Shaping a small helical binder against flagellar FliJ

A single cysteine, surrounded by leucines and flanked by arginines, marked the binding site on the flagellar protein FliJ from Hyphomicrobium. The starting binder, a miniprotein of 74 residues, laid two helices against this helical surface. All structures and outcomes described here were computed, and none was confirmed by experiment.

The target sequence: MIEARLKKARRLLDLHKGLQRLEEERITGLRSRQAELAALQEELCGSLNTDEGPQGLFVPVIVRRLKSLSEESVRVAEELERRSRALSVLASRTKCAERLSRTYEQRHARARAEKELLDVIERITRPEGASLP

The starting binder sequence: NERIERLKKKLQALSDNLDDVIELLEEDDDDEAEDLLDELVDELEEAFDALMEEIKKELEKRRESKRGRSRRPA

Predicted structure:
């Protein structure tokens, strides 16, 4: 049935929009972590610049922490790139689902218009003695 | 979560198959392609619902882990 297939095509579209939102939420979380890492790195660099005598004893600890933050920042950036590529593919598939939905909508509209035309033809070719008031 | 990742991969595989089916349906009114679409939509829906359920379980597990992390004295 064309109506049942139209309903399934629309459900397919809704599913892909849901997948898109899930991926966008993950990307938003990664961007937030990236900003957190940048803020932490800036704070630690500021600590190095406000140097006062005995604070040189803490420099190796601060440098080690900065290296750790930089390593995580690289991992977050790499995951962001992977998620962005996945989102791009998913957006393309959402467009495919939209195309399918429009195709079935057009088939449904054409089938209905054909039925209406056939109904009209049947009425105007109906034998005259069969007419009702 | 290992189940979540498996479900994500299953959804990706099912979504990959969609491109071929849509192309067939746009060119021809092919009954076999329409049967494949019906099967894909059903499998995608089932897998998506399973993924949402596993995500809800994971979030609740993390919430419970935070509340029960400390062992309280009797």
């Amino acid at each position: 049935m064309i109506e049942a297939r139209l309903k399934k095509a629309r459900r397919l579209l809704d599913l892909h929009k849901g997948l898109q939102r899930l991926e966008e939420e993950r990307i938003t979380g990664l961007r937030s972590r990236q900003a957190e890492l940048a803020a932490l790195q800036e704070e630690l660099c500021g600590s190095l610049n406000t140097d006062e005598g005995p604070q040189g004893l803490f420099v190796p600890v601060i440098v080690r922490r900065l290296k750790s933050l930089s390593e995580e920042s690289v991992r977050v950036a790499e995951e962001l790139e992977r998620r962005s590529r996945a989102l791009s593919v998913l957006a393309s598939r959402t467009k495919c689902a939209e195309r399918l939905s429009r195709t079935y909508e057009q088939r449904h509209a054409r089938a209905r218009a054909e039925k209406e035309l056939l109904d009209v033809i049947e009425r105007i070719t109906r034998p005259e003695g069969a007419s009702l008031p | 979560n290992e189940r979540i990742e498996r479900l994500k991969k299953k959804l990706q595989a099912l979504s990959d198959n969609l491109d071929d089916v849509i192309e067939l349906l746009e060119e021809d009114d092919d009954d076999e392609a329409e049967d494949l679409l019906d099967e894909l939509v059903d499998e995608l829906e089932e897998a998506f619902d399973a993924l949402m359920e596993e995500i809800k379980k994971e979030l609740e597990k993390r919430r419970e882990s935070k509340r029960g992390r400390s062992r309280r004295p009797a």

The first variant changed leucine 11 to isoleucine and valine 41 to tryptophan. Leu11, in the binder's first helix, had rested on target Leu19, and Val41, in the second, on target Lys8 and Leu12. The pair weakened the predicted interaction and was discarded. No reliable bound arrangement emerged. The large indole ring may have lacked room, although the two replacements were not separated here.

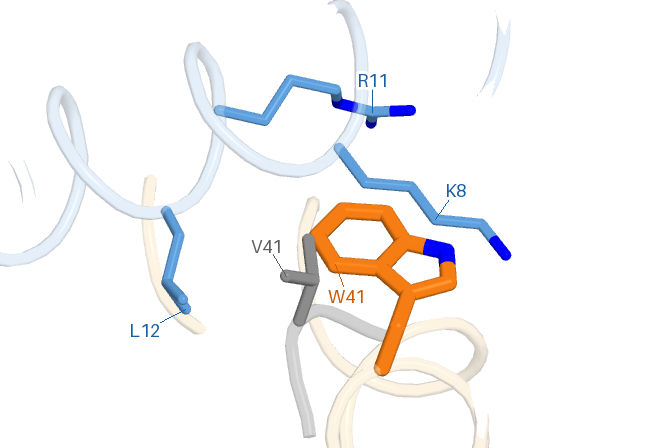
Binder valine 41 to tryptophan near target Lys8, Arg11 and Leu12, with the old side chain gray, the new one orange and target residues blue. In every panel, a dashed line is a polar contact in that particular model; some don't hold up in repeat predictions, and the text doesn't count them.

Next came glutamate 34 to arginine and glutamate 45 to phenylalanine, both in the second helix. Binder Glu34 had formed salt bridges with target Arg5 and Arg107, and binder Glu45 with target Arg11. When these replacements were applied, predicted binding fell steeply, and the starting design stood. The binder's placement became uncertain, plausibly because two acids facing a positive surface were removed at once.

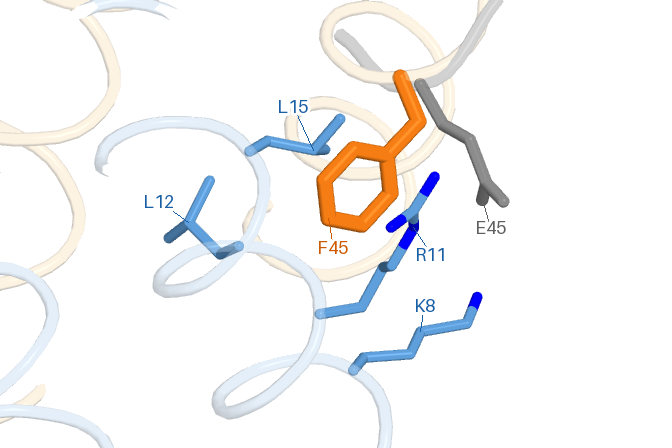
Binder glutamate 45 to phenylalanine, overlaid on the earlier complex near target Lys8, Arg11, Leu12 and Leu15.

Leucine 25 to isoleucine was paired with isoleucine 55 to arginine. Binder Leu25, late in the first helix, had leaned on target Leu100, while Ile55, in the second, only grazed target Leu22. This variant was predicted to bind better and became the best design so far. Binder Ile25 merely brushed target Leu100 and Tyr104, but Arg55 lay against target Leu22 and formed a salt bridge with target Glu25. Arginine, with its long nonpolar stem and charged tip, suited both neighbors and was the likelier, though unproven, contributor.

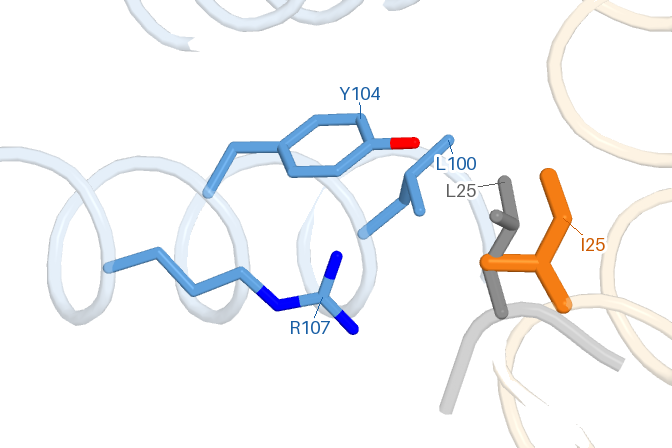
Binder leucine 25 to isoleucine beside target Leu100, Tyr104 and Arg107.

Another variant changed lysine 8 to valine and valine 41 to proline. The binder's Lys8, in the first helix, had sat near the like charge of target Arg26, and its Val41 against target Lys8 and Leu12. The sequence containing both was modelled as binding far more loosely and was set aside. It had no dependable position on the target. Proline lacks the backbone hydrogen bond donor that a helix needs, so it may have distorted the second helix.

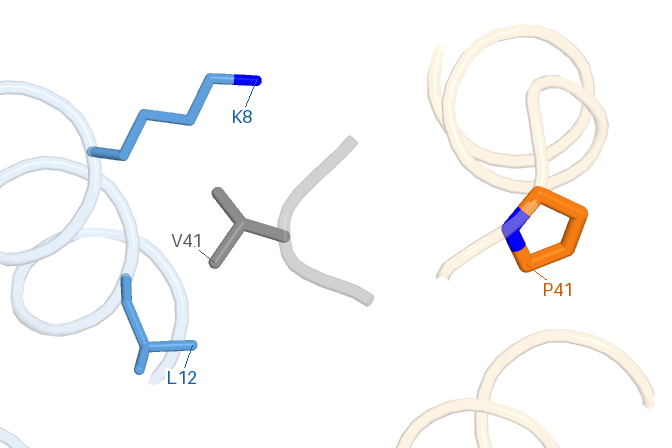
Binder valine 41 to proline, overlaid on the earlier complex near target Lys8 and Leu12.

Aspartate 19 to glutamine, in the first helix, was tried with aspartate 29 to glutamine, in the connecting loop. These acids had formed salt bridges with target Arg93 and Arg107, respectively. Evaluation suggested essentially unchanged binding, and neither replacement was kept. Binder Gln19 skimmed target Cys96, Gln29 found no lasting partner, and binder Glu26 lost its bridge to target Arg99. New packing of binder Val21 on target Leu100, and of binder Leu40 on target Leu12, may have offset the losses.

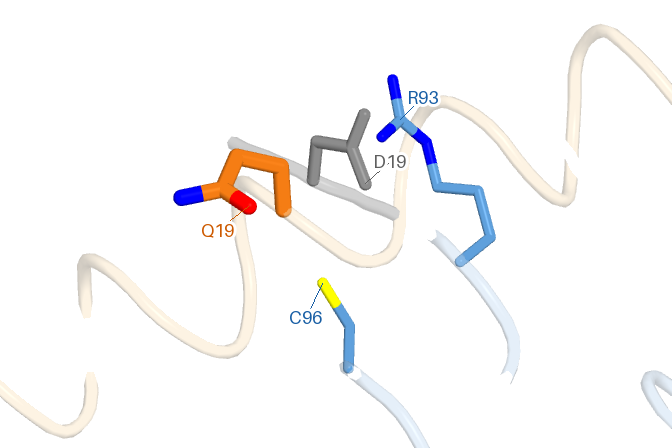
Binder aspartate 19 to glutamine beside target Arg93 and Cys96.

Valine 41 to tyrosine was then made alone, at the position resting on target Lys8 and Leu12. This replacement greatly weakened the predicted interaction, so valine stayed. No trustworthy complex resulted, but the loss belonged to this one position and suggested a space too tight for an aromatic ring.

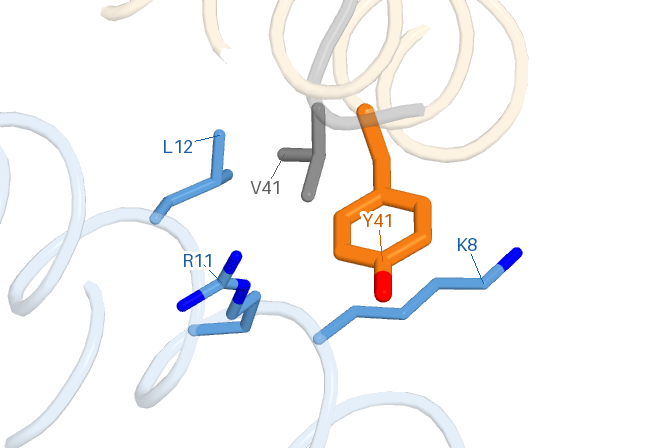
Binder valine 41 to tyrosine beside target Lys8, Arg11 and Leu12.

Lysine 8 to tyrosine altered the binder residue whose positive charge lay near target Arg26. With this replacement applied, predicted binding went up, and it was carried forward. The tyrosine packed against Arg26. It probably relieved charge repulsion while offering a flat ring, a surface against which arginine often settles.

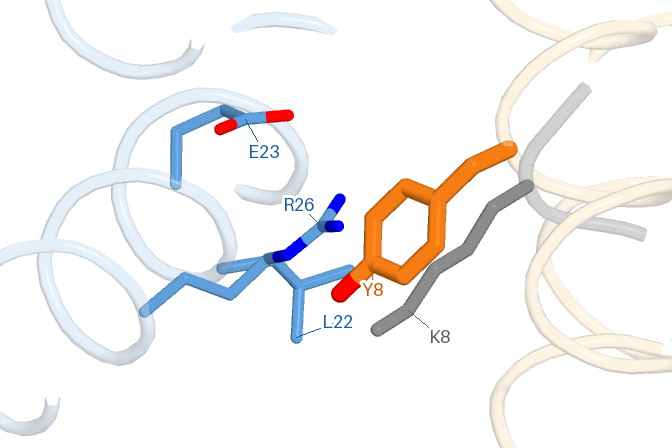
Binder lysine 8 to tyrosine beside target Leu22, Glu23 and Arg26.

Leucine 18 to isoleucine was combined with leucine 51 to aspartate. Binder Leu18, in the first helix, had pressed on target Leu12, and Leu51, in the second, had lightly touched target Leu22. The variant was predicted to bind far worse and was dropped. Its contacts could not be assigned with confidence. A charge beside nonpolar residues, or a differently branched side chain at position 18, could each have disturbed the packing.

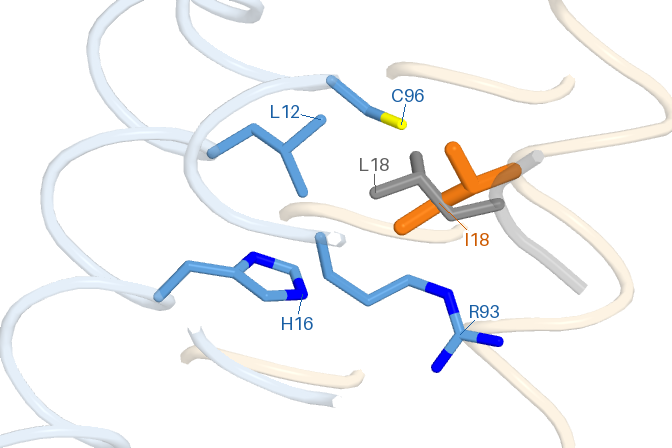
Binder leucine 18 to isoleucine, overlaid on the earlier complex near target Leu12, His16, Arg93 and Cys96.

Three replacements followed together: aspartate 16 to alanine, aspartate 19 to threonine and methionine 52 to leucine. Both first-helix aspartates had bridged to target Arg93, and the second-helix methionine had rested on target Leu22. The resulting sequence was computed to bind more tightly and became the best design so far. Binder Thr19 packed against target Arg93 and Cys96, while Ala16 and Leu52 kept only faint contact with their old partners. Binder Gln12 gained a hydrogen bond to target Arg93. Compact side chains may have fitted around that arginine better than the two acids, but no single replacement could be credited.

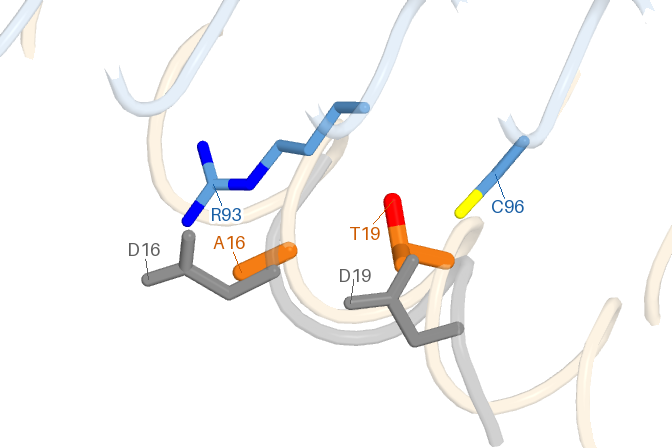
Binder aspartate 19 to threonine and aspartate 16 to alanine beside target Arg93 and Cys96.

Arginine 72 to aspartate reversed a charge in the binder's tail, at a residue with no persistent target contact. The calculation suggested about the same binding, and arginine was retained. The aspartate also lacked a steady partner, which probably explained the indifference. A salt bridge appeared between binder Asp31 and target Arg5 without evident benefit.

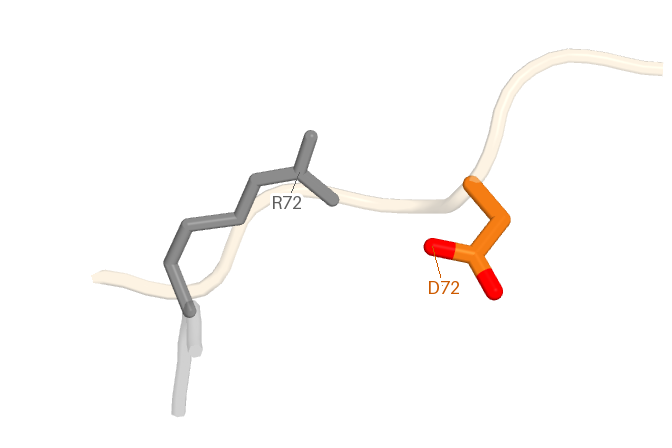
Binder arginine 72 to aspartate, with the old binder overlaid on the new complex and no target residue near enough to draw.

Glutamine 12 to aspartate was paired with glutamate 34 to lysine. Binder Gln12, in the first helix, had hydrogen bonded to target Arg93. Binder Glu34 had bridged to target Arg5 and Arg107, and had both packed against and hydrogen bonded to target Arg5 and Tyr104. The pair strengthened the predicted interaction, and both were kept. Asp12 now formed a salt bridge with target Arg93, and binder Val41 gained contact with target Arg11. Lys34 still lay on target Arg5 but faced the like charge of Arg107, and binder Glu5 lost a bridge to target Arg26. The new bridge may have outweighed these costs, though the contacts did not fully explain the gain.

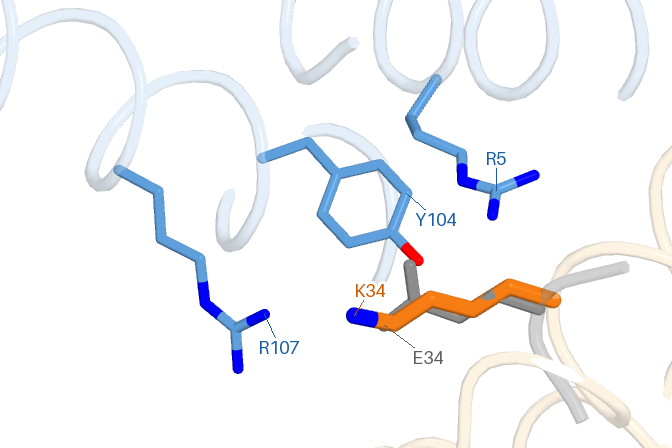
Binder glutamate 34 to lysine beside target Arg5, Tyr104 and Arg107.

Valine 41 to tryptophan was next tried alone, with the valine now nestled among target Lys8, Arg11 and Leu12. Once it was applied, predicted binding dropped sharply, and the variant was rejected. Tryptophan still reached Lys8 and Leu12 but no longer Arg11. Binder Asp35 lost its bridge to target Arg5, and binder Leu37 its packing on target Leu100. Although salt bridges formed elsewhere, the bulky ring appeared to unseat neighboring parts of the second helix.

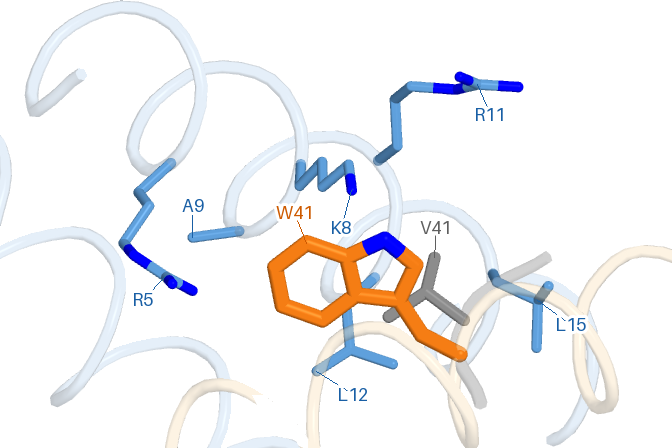
Binder valine 41 to tryptophan among target Arg5, Lys8, Arg11, Leu12 and Leu15.

A further variant changed isoleucine 25 to phenylalanine, glutamate 45 to asparagine and arginine 55 to isoleucine. Binder Ile25 had brushed target Leu100 and Tyr104. Binder Glu45 had lain on target Arg11 and Leu15 and bridged to Arg11, while Arg55 had engaged target Leu22 and Glu25. This sequence was expected to bind more loosely and was not adopted. Phe25 made no stable contact, Asn45 hydrogen bonded to target Arg11, and Ile55 scarcely reached target Leu22. Losing two residues that combined packing with a salt bridge was a likely cause, despite a new bridge from binder Asp49 to target Arg11.

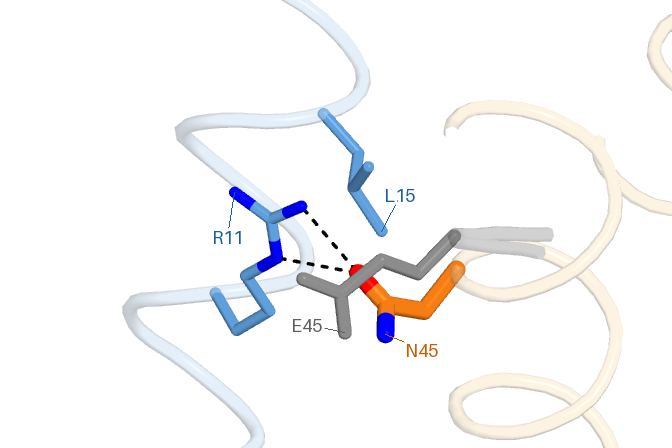
Binder glutamate 45 to asparagine beside target Arg11 and Leu15.

Isoleucine 22 to tryptophan came with valine 41 to threonine. Binder Ile22, in the first helix, had covered target Cys96 and Leu100, and Val41 had met target Lys8, Arg11 and Leu12. Modelling suggested poorer binding, so neither was kept. Trp22 retained its neighbors, added target Arg99 and hydrogen bonded to the Cys96 backbone, while Thr41 kept valine's partners. However, binder Thr19 came away from target Arg93 and Cys96, and binder Leu18 shifted from target Leu12 to Arg93. Either crowding by tryptophan or a hydroxyl in valine's nonpolar seat could have been responsible.

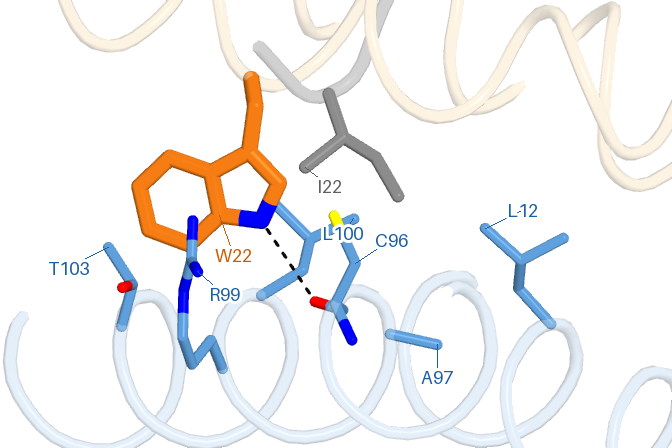
Binder isoleucine 22 to tryptophan among target Leu12, Cys96, Arg99 and Leu100.

The same two positions, with the same original contacts, were then changed by isoleucine 22 to asparagine and valine 41 to leucine. Together they severely weakened the modelled interaction and were discarded. Asn22 hydrogen bonded to the backbone of target Cys96 but gave up the nonpolar packing, and binder Thr19 again lost its contacts. Leu41 touched the same residues as valine. The missing hydrophobic cover at position 22 was a plausible cause, although leucine's extra length might also have mattered.

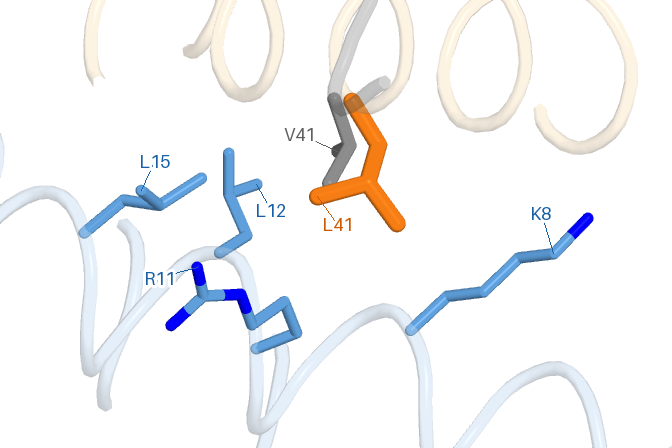
Binder valine 41 to leucine beside target Lys8, Arg11, Leu12 and Leu15.

Alanine 16 to valine accompanied aspartate 42 to glutamine. Binder Ala16 had just reached target Arg93, and Asp42, in the second helix, had formed a salt bridge with target Lys8. With both applied, predicted binding went down, leaving the best design so far in place. Each new residue only grazed its target neighbor. The lost charge pair offered the simplest explanation, though valine's weaker preference for helices could have contributed.

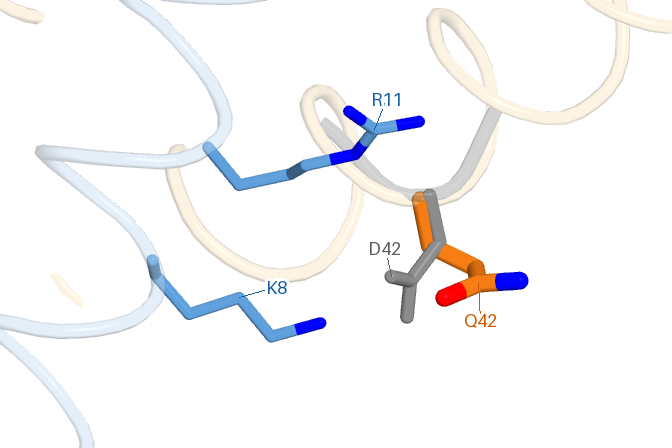
Binder aspartate 42 to glutamine beside target Lys8 and Arg11.

Aspartate 35 to alanine was made with phenylalanine 48 to tyrosine, both in the second helix. Binder Asp35 had bridged to target Arg5, and Phe48 had spread over target Leu15, Gly18, Leu19 and Leu22. The prediction suggested roughly unchanged binding, and neither was adopted. Tyr48 covered the same patch, while Ala35 hardly touched Arg5. The ring seemed to serve with or without a hydroxyl, and the lost bridge may have mattered little because binder Asp38 also paired with target Arg5.

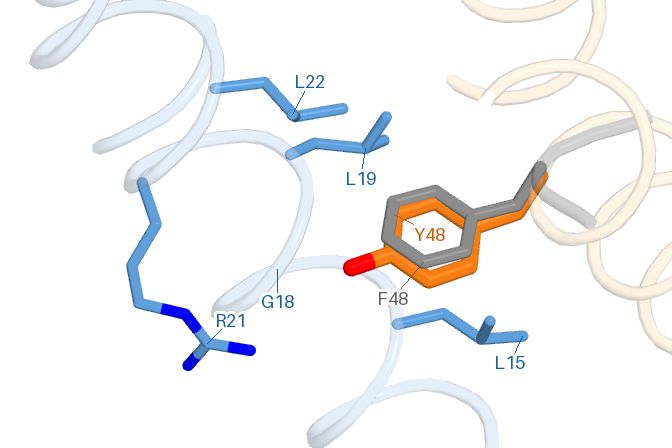
Binder phenylalanine 48 to tyrosine beside target Leu15, Gly18, Leu19, Arg21 and Leu22.

The best design overall carried lysine 8 to tyrosine, glutamine 12 to aspartate, aspartate 16 to alanine, aspartate 19 to threonine, leucine 25 to isoleucine, glutamate 34 to lysine, methionine 52 to leucine and isoleucine 55 to arginine. It was predicted to bind far better than the starting design, through a confidently modelled interface.

The final binder sequence: NERIERLYKKLDALSANLTDVIELIEEDDDDEAKDLLDELVDELEEAFDALLEERKKELEKRRESKRGRSRRPA

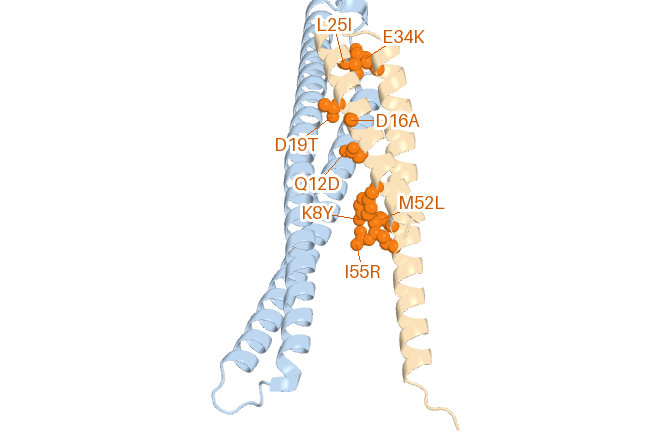
The whole final complex, with the target pale blue, the binder pale orange and side chains that differ from the start as orange spheres.

Against this target, the predictions favored a closely fitted nonpolar core. Binder Leu11, Leu18, Ile22, Leu37, Val41, Leu44 and Leu52 covered the target's leucines and Cys96, together with an aromatic ring at position 48. Around that core they favored side chains matched to the target's charged residues: tyrosine at 8 against Arg26, arginine at 55 reaching Glu25, and acids at 12, 42 and 45 facing Arg93, Lys8 and Arg11. Small neutral residues suited binder positions 16 and 19. Of these preferences around the core, only tyrosine 8 was tested alone.

The predictions argued most clearly against an aromatic ring at binder position 41, where no variant lacking valine fared as well. With less certainty, they disfavored proline in that helix, a very bulky or polar residue at 22, a charge at 51, and removal of the acids at 42 and 45. Other salt bridges could be given up without a net predicted loss, so the favored binder placed its charges selectively and kept its nonpolar packing intact.